Engineer: The target is a DUF3806 domain-containing protein from Nocardia: MSDDQMGFDIDVEQTAWGKWVDPDRQAAQARKFMDYAGIDRIPSKVWEKDSAEVKRLNRIVEGLFPDIDTAVANLAMTDAFVCFAGECFVEFTGGRWVDAEWADLELSPWNFSPAVACDTFDEDEIVVWQVVKDMIESPARSDYDGMFSHFVRVLREYAEDHAEKRREDSEESDNRDRLKF

The starting minibinder is: MSEIDRRLEEALEKARRARGMFLLDRMSDEEFYETVSEVASLAIRSGSLELKKQAARLLARIIKRRAETQPSPAIARYVGALAKLEESVERS

Computed backbone of the complex, before any changes:
Amino acid sequence: MSDDQMGFDIDVEQTAWGKWVDPDRQAAQARKFMDYAGIDRIPSKVWEKDSAEVKRLNRIVEGLFPDIDTAVANLAMTDAFVCFAGECFVEFTGGRWVDAEWADLELSPWNFSPAVACDTFDEDEIVVWQVVKDMIESPARSDYDGMFSHFVRVLREYAEDHAEKRREDSEESDNRDRLKF
Amino acid sequence: MSEIDRRLEEALEKARRARGMFLLDRMSDEEFYETVSEVASLAIRSGSLELKKQAARLLARIIKRRAETQPSPAIARYVGALAKLEESVERS
Repeated sequence: MSDDQMGFDIDVEQTAWGKWVDPDRQAAQARKFMDYAGIDRIPSKVWEKDSAEVKRLNRIVEGLFPDIDTAVANLAMTDAFVCFAGECFVEFTGGRWVDAEWADLELSPWNFSPAVACDTFDEDEIVVWQVVKDMIESPARSDYDGMFSHFVRVLREYAEDHAEKRREDSEESDNRDRLKF
Repeated sequence: MSEIDRRLEEALEKARRARGMFLLDRMSDEEFYETVSEVASLAIRSGSLELKKQAARLLARIIKRRAETQPSPAIARYVGALAKLEESVERS
């Protein structure tokens, strides 16, 4: 009788994280940002550097998030952008959403740390709120060309690492097949 | 697993997490060099070719980003530390 119905298992889907990361929610939040920004869909390839689209998106993102305090005060749009940014990492790095429990929660406006575990050589976990902070507080760089431009540069770095990993894995498979002869 | 390899795995994990938090981009030149040096020195001492290669690949990636976003004379120190590790990989 004592504890037969009191399992200690937690239904992850019912946790705050599980509700936040629900695929339908993620898609809806990413769509919210894309509709605001006039983006039809996440492209099949990372945006071209210096394209008119990237320059346009710089102005939008800079208007939304001129500083950290503004981003925190506008958490509805920050959440939408975080979901959009994370879906870009998922798309271009073969990644999946994780709660980066190792990350310091004091740096997060959520009670968890939304991240993307990327299919990269180092198995990178990109803490997506930190992407937003990095855009806003970019180190003084001689080549700084806007907030969305910075996001695209970061995204491209990890996308290229993923593509290189895929190519290396394919070459190893081809070599094994060749040696079998 | 050797004690050196355990420390190297911890240093690699610390560096990867700092990268995923974008903290590497905010480090001073000295802090960044300390991070690179810790990984490189442990990796040079490692008996694991796989761990040496992982370390060399990670360092090459973070140094390249640093050179692109924050060019400075300090880049030469980071490249030098990586070069020593790369020599160790080739000798293995």

All structures and binding outcomes here are computed predictions, not measurements.

The first candidate is F22G/L58A. Binder loop residue F22 rests against target I126, Q130, V131, D134 and V154, and L58 in helix 3 meets target D122. Is this a help, a hindrance or neither?

Analyst: A predicted hindrance, so the parent sequence stays. G22 only grazes target D134, and A58 target D122. Emptying the largely hydrophobic site around position 22 is a likely cost.

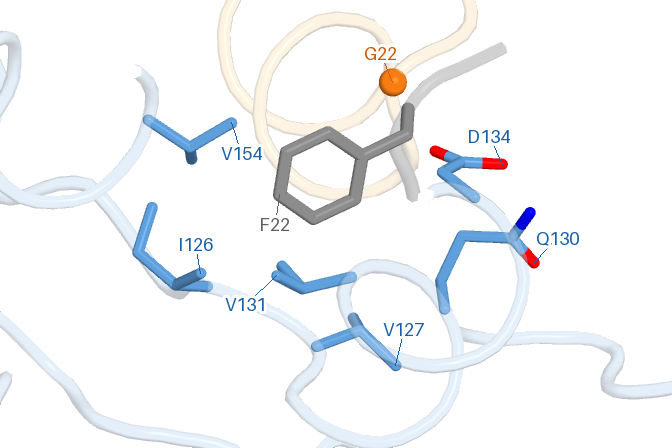
F22G beside target I126, V131 and V154, with the old side chain gray, the new residue orange and target residues blue. Here and below, any dashes link polar atoms that lie close in one sampled model; a bond that most other predictions lack is treated as absent in the text.

Engineer: Binder R16, in helix 1, hydrogen-bonds to the target's D122 backbone. R57, in helix 3, touches target F121 and pairs with E168. Say whether R16W/R57E raises binding.

Analyst: It doesn't; predicted binding falls sharply, and the binder has no reliable placement. A bulky ring and a reversed charge may both suit this acidic surface poorly.

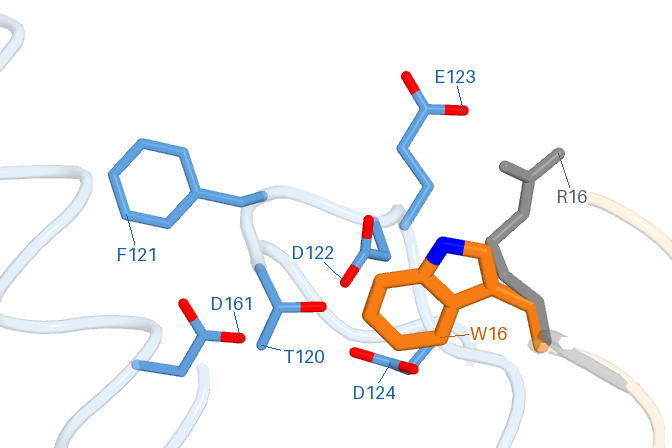
R16W overlaid on the parent's pose, near target F121, D122 and D124.

Engineer: Binder F22 sits against target I126 and V154, among others, while R65 in helix 3 forms salt bridges with target D134 and E157. Does F22I/R65H gain affinity?

Analyst: No, modelled affinity drops. I22 keeps target Q130, V131 and D134 but loses I126 and V154. H65 trades the salt bridges for a hydrogen bond to target E157. Either loss could matter.

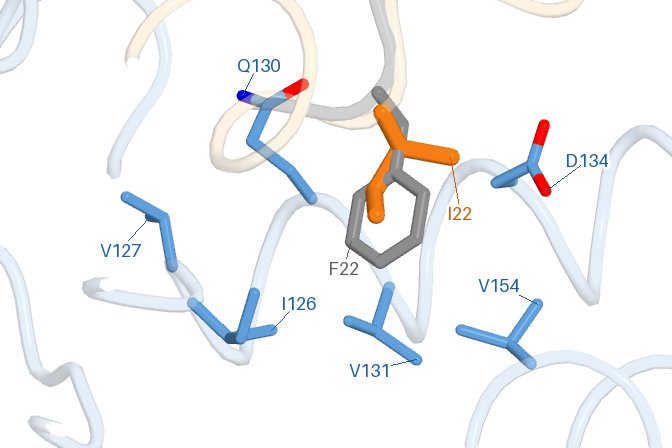
F22I among target I126, Q130, V131 and V154.

Engineer: R57I/R65Y replaces the binder arginines that pair with target E168, D134 and E157. Is it predicted to strengthen or weaken binding?

Analyst: To weaken it greatly, with no dependable docking. Removing two positive charges facing an acidic target may be responsible, though their effects can't be separated.

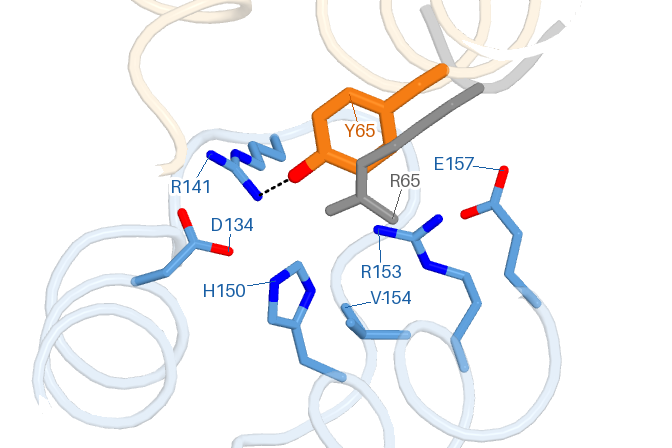
R65Y near target D134, R153 and E157.

Engineer: In binder helix 1, R19 bridges to target D122, D124 and E157 and hydrogen-bonds to Y158. G20 shares a backbone hydrogen bond with target V127. Would I regret ordering R19E/G20D?

Analyst: Probably; computed binding gets much worse, and the complex is uncertain. The target's acids likely repel the new carboxylates, and aspartate may not fit where glycine does.

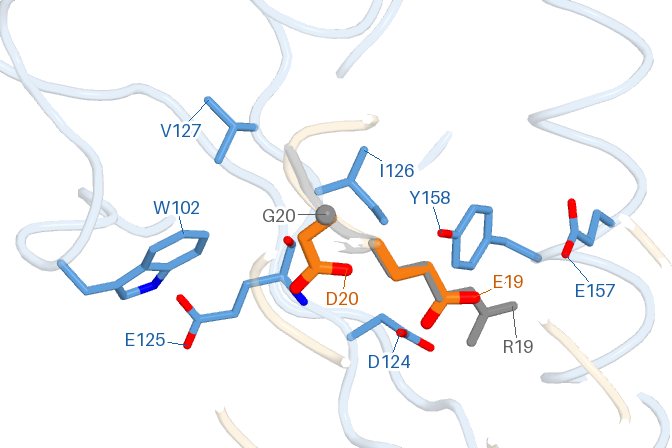
R19E/G20D overlaid on the parent's pose, near target D124, V127 and E157.

Engineer: Binder R16 bonds to the target's D122 backbone, and R61 in helix 3 pairs with target D161 and E164. Should R16K/R61K be avoided?

Analyst: No, it boosts predicted binding and becomes the parent sequence. K16 still touches target D122, without the hydrogen bond. K61 now bridges target D122 and D161. Both keep their charge, and the shorter lysine may fit better between those aspartates.

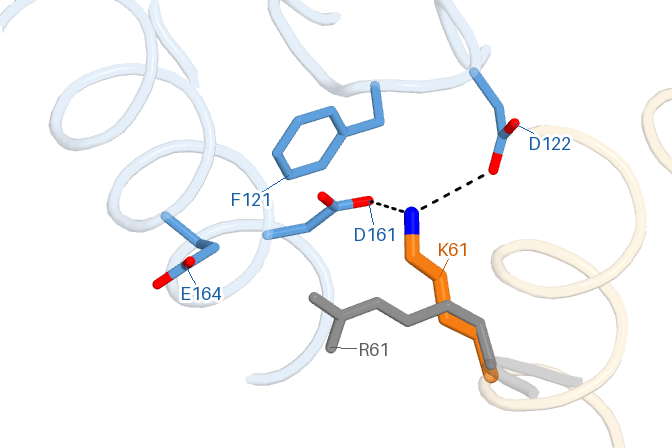
R61K with target D122, D161 and E164.

Engineer: In the binder loop, F22 covers the site around target V131, and R26 pairs with target E137. What is your verdict on F22L/R26Y?

Analyst: A predicted help, and both substitutions carry forward. L22 contacts target V131 and D134, and Y26 hydrogen-bonds to D134. Binder R19 gains a salt bridge to target D161 but loses its hydrogen bond to Y158. The interface may settle more favorably, though the contacts don't clearly explain the gain.

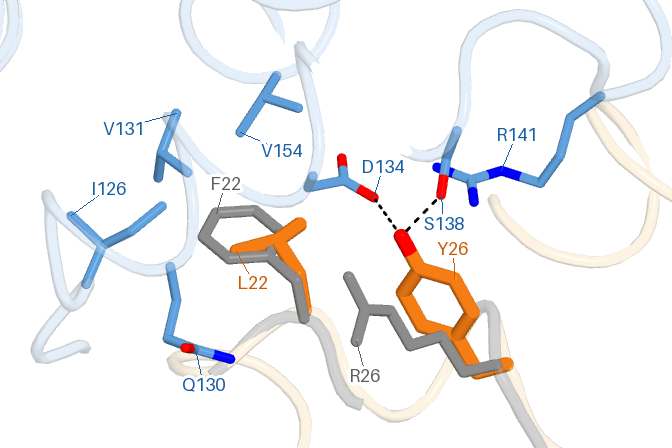
F22L/R26Y near target Q130, V131 and D134.

Engineer: Binder R17, in helix 1, lies against target W102. R19 pairs with target D124 and D161 and touches Y158. Does R17A/R19I raise binding?

Analyst: It doesn't; expected binding is far lower, with no trustworthy arrangement of the chains. Isoleucine cannot replace the salt bridges, and alanine probably offers the tryptophan little surface.

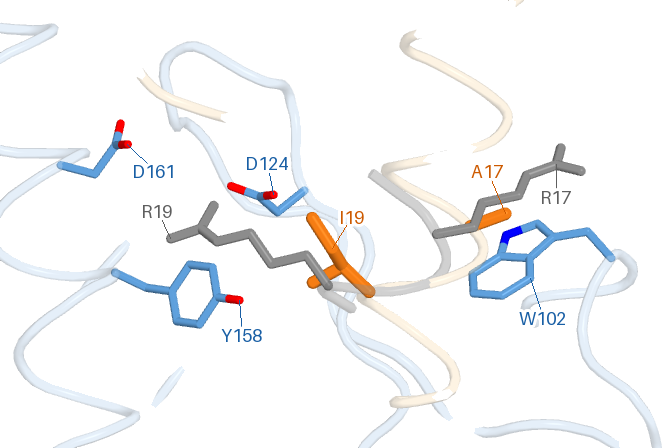
R17A/R19I with target W102, D124, Y158 and D161.

Engineer: Binder M21, ending helix 1, touches target W102, L105, V127 and Q130. R65 pairs with target E157 but sits near the target's positive R153. Does M21S/R65Y gain affinity?

Analyst: Yes, predicted affinity improves, making this the parent sequence. S21 retains only target W102, while Y65 lies against target R153 and E157. Binder Y26 shifts its hydrogen bond to target E137. Tyrosine may relieve charge repulsion, but it fares badly alongside R57I, so context appears to matter.

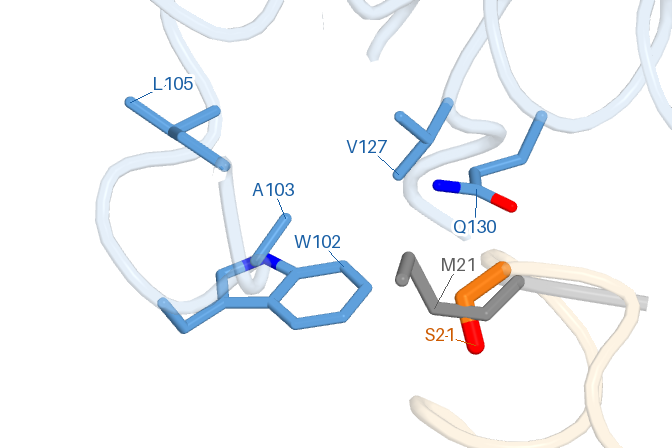
M21S beside target W102, L105, V127 and Q130.

Engineer: Binder G20 bonds to the target's V127 backbone, and E68 in helix 3 pairs with target R153, close to E157. Does G20R/E68Q strengthen or weaken binding?

Analyst: It is predicted to weaken it greatly. R20 reaches target W102 but loses the backbone bond, and Q68 makes no lasting contact. Binder S21, L22 and D25 also lose contacts, suggesting that arginine displaces this segment.

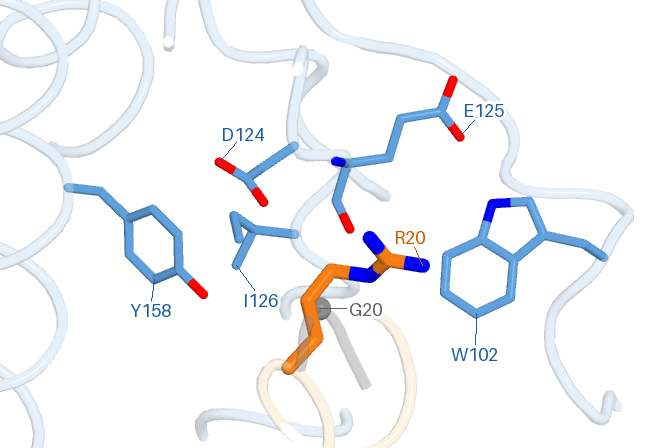
G20R near target W102, E125 and I126.

Engineer: G20F/Y65W changes the binder glycine at target V127 and the tyrosine against target R153 and E157. Is that an order I'd regret?

Analyst: Probably; modelled binding is far worse, and no clear binding mode emerges. Phenylalanine may block the close backbone approach, although the larger tryptophan could contribute.

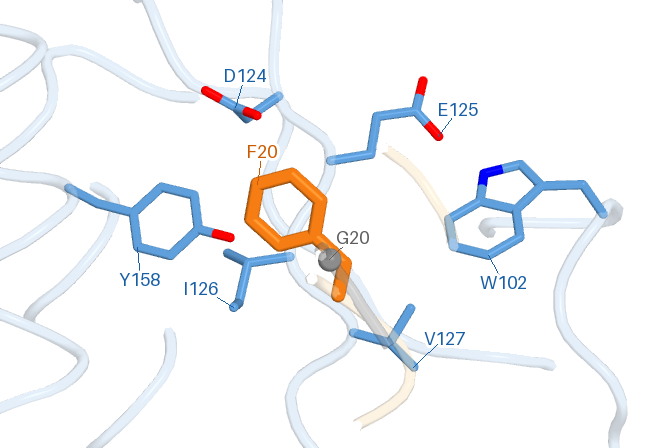
G20F overlaid on the parent's pose, near target W102, I126 and V127.

Engineer: Binder R19 bridges to target D124, E157 and D161. Loop residue D25 touches target A140 and the like-charged D134. Should I avoid R19V/D25K?

Analyst: Yes, predicted binding drops steeply. K25 does form a salt bridge with target D134, but V19 only brushes target D124 and Y158. The new pair seemingly cannot repay the loss of arginine's network.

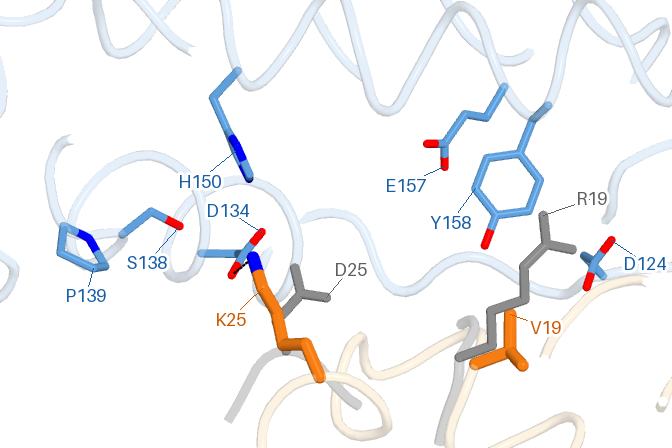
R19V/D25K with target D124, D134, E157 and Y158.

Engineer: Binder R17 leans on target W102, and L22 nestles among target Q130, V131, D134 and V154. Is R17V/L22R a help, a hindrance or neither?

Analyst: A large predicted hindrance, leaving the binder's position unresolved. Placing a charge against the target's valines is plausibly costly, and V17 may be too short to cover the tryptophan.

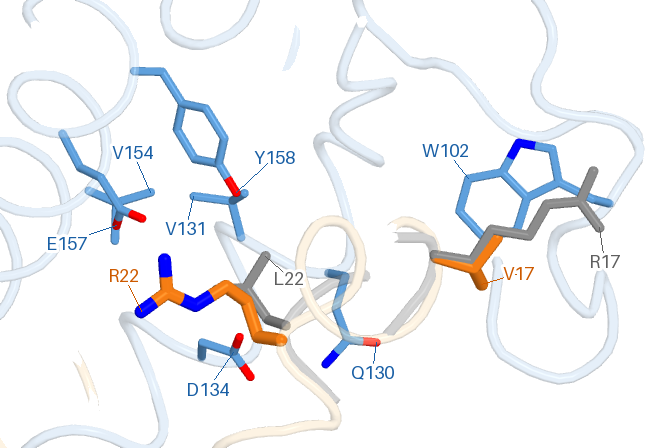
R17V/L22R near target W102, V131 and V154.

Engineer: Binder D25 contacts target D134 and A140, while L58 now only skims target D122. Say whether D25E/L58H raises binding.

Analyst: It doesn't; computed binding is much lower, without a credible docked structure. Glutamate might push its charge nearer target D134, but the contacts don't establish a cause.

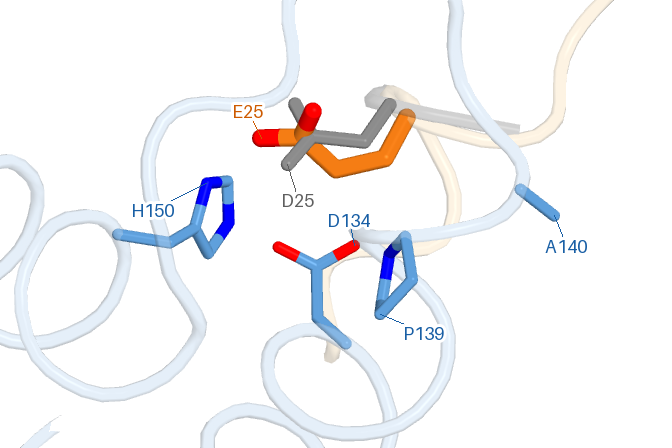
D25E beside target D134, P139 and A140.

Engineer: Binder S21 touches target W102, and D25 sits by target D134 and A140. Is S21E/D25H a gain in affinity?

Analyst: No, predicted affinity falls substantially. Yet E21 adds contacts with target A103, V127 and Q130 and bonds to the D104 backbone, while H25 hydrogen-bonds to target D134. These contacts don't explain the drop.

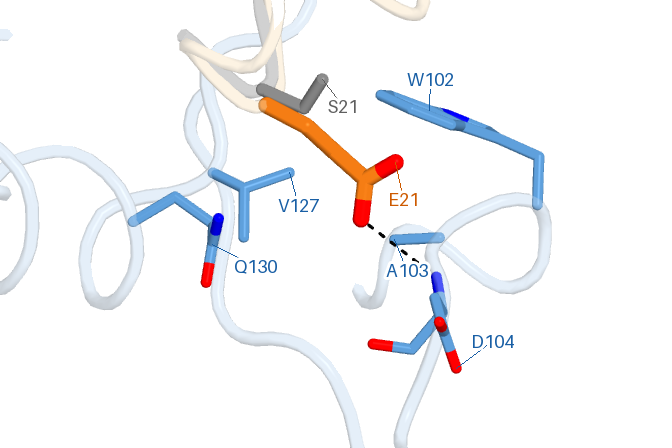
S21E among target W102, A103, D104 and Q130.

Engineer: L22I/D25E alters the binder leucine against target V131 and V154 and the aspartate beside target D134. Is binding expected to strengthen or weaken?

Analyst: It is expected to weaken greatly, with no settled placement. Isoleucine's branching and glutamate's extra length may fit this loop poorly. Each also appears in another losing candidate, but neither is tested alone.

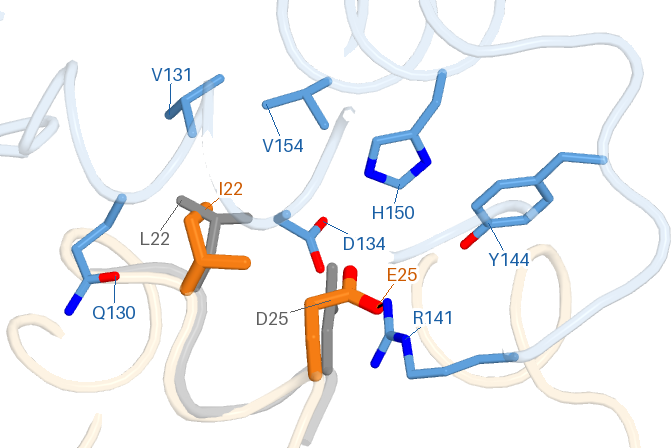
L22I/D25E near target V131, D134 and V154.

Engineer: Which design is best overall?

Analyst: The one carrying R16K/M21S/F22L/R26Y/R61K/R65Y. It is predicted to bind far better than the start, with a confidently modelled interface: MSEIDRRLEEALEKAKRARGSLLLDYMSDEEFYETVSEVASLAIRSGSLELKKQAARLLAKIIKYRAETQPSPAIARYVGALAKLEESVERS

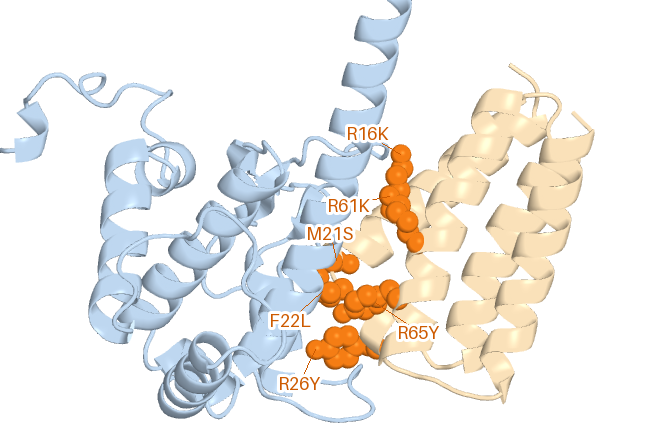
The final complex, with the target pale blue, the binder pale orange and side chains that differ from the start as orange spheres.

Engineer: What does this target want from a binder?

Analyst: The substitutions all come in pairs, so individual preferences are inferred. The predictions favor positive side chains facing the target's acidic D122, D124, E157 and D161: arginine at binder position 19, and lysines at 16 and 61. They also favor keeping binder R17 against target W102 and R57 against target F121.

Glycine at binder position 20 appears to allow the backbone bond to target V127. A small serine suffices at 21, and leucine at 22 suits target V131 and V154. Tyrosines work at binder 26, facing target E137, and at 65, against target R153 and E157, with binder E68 pairing with that same arginine.

The predictions disfavor removing the charge at binder 19 or 57, adding a side chain at 20, putting glycine, isoleucine or arginine at 22, and replacing D25, even though it sits beside a like charge.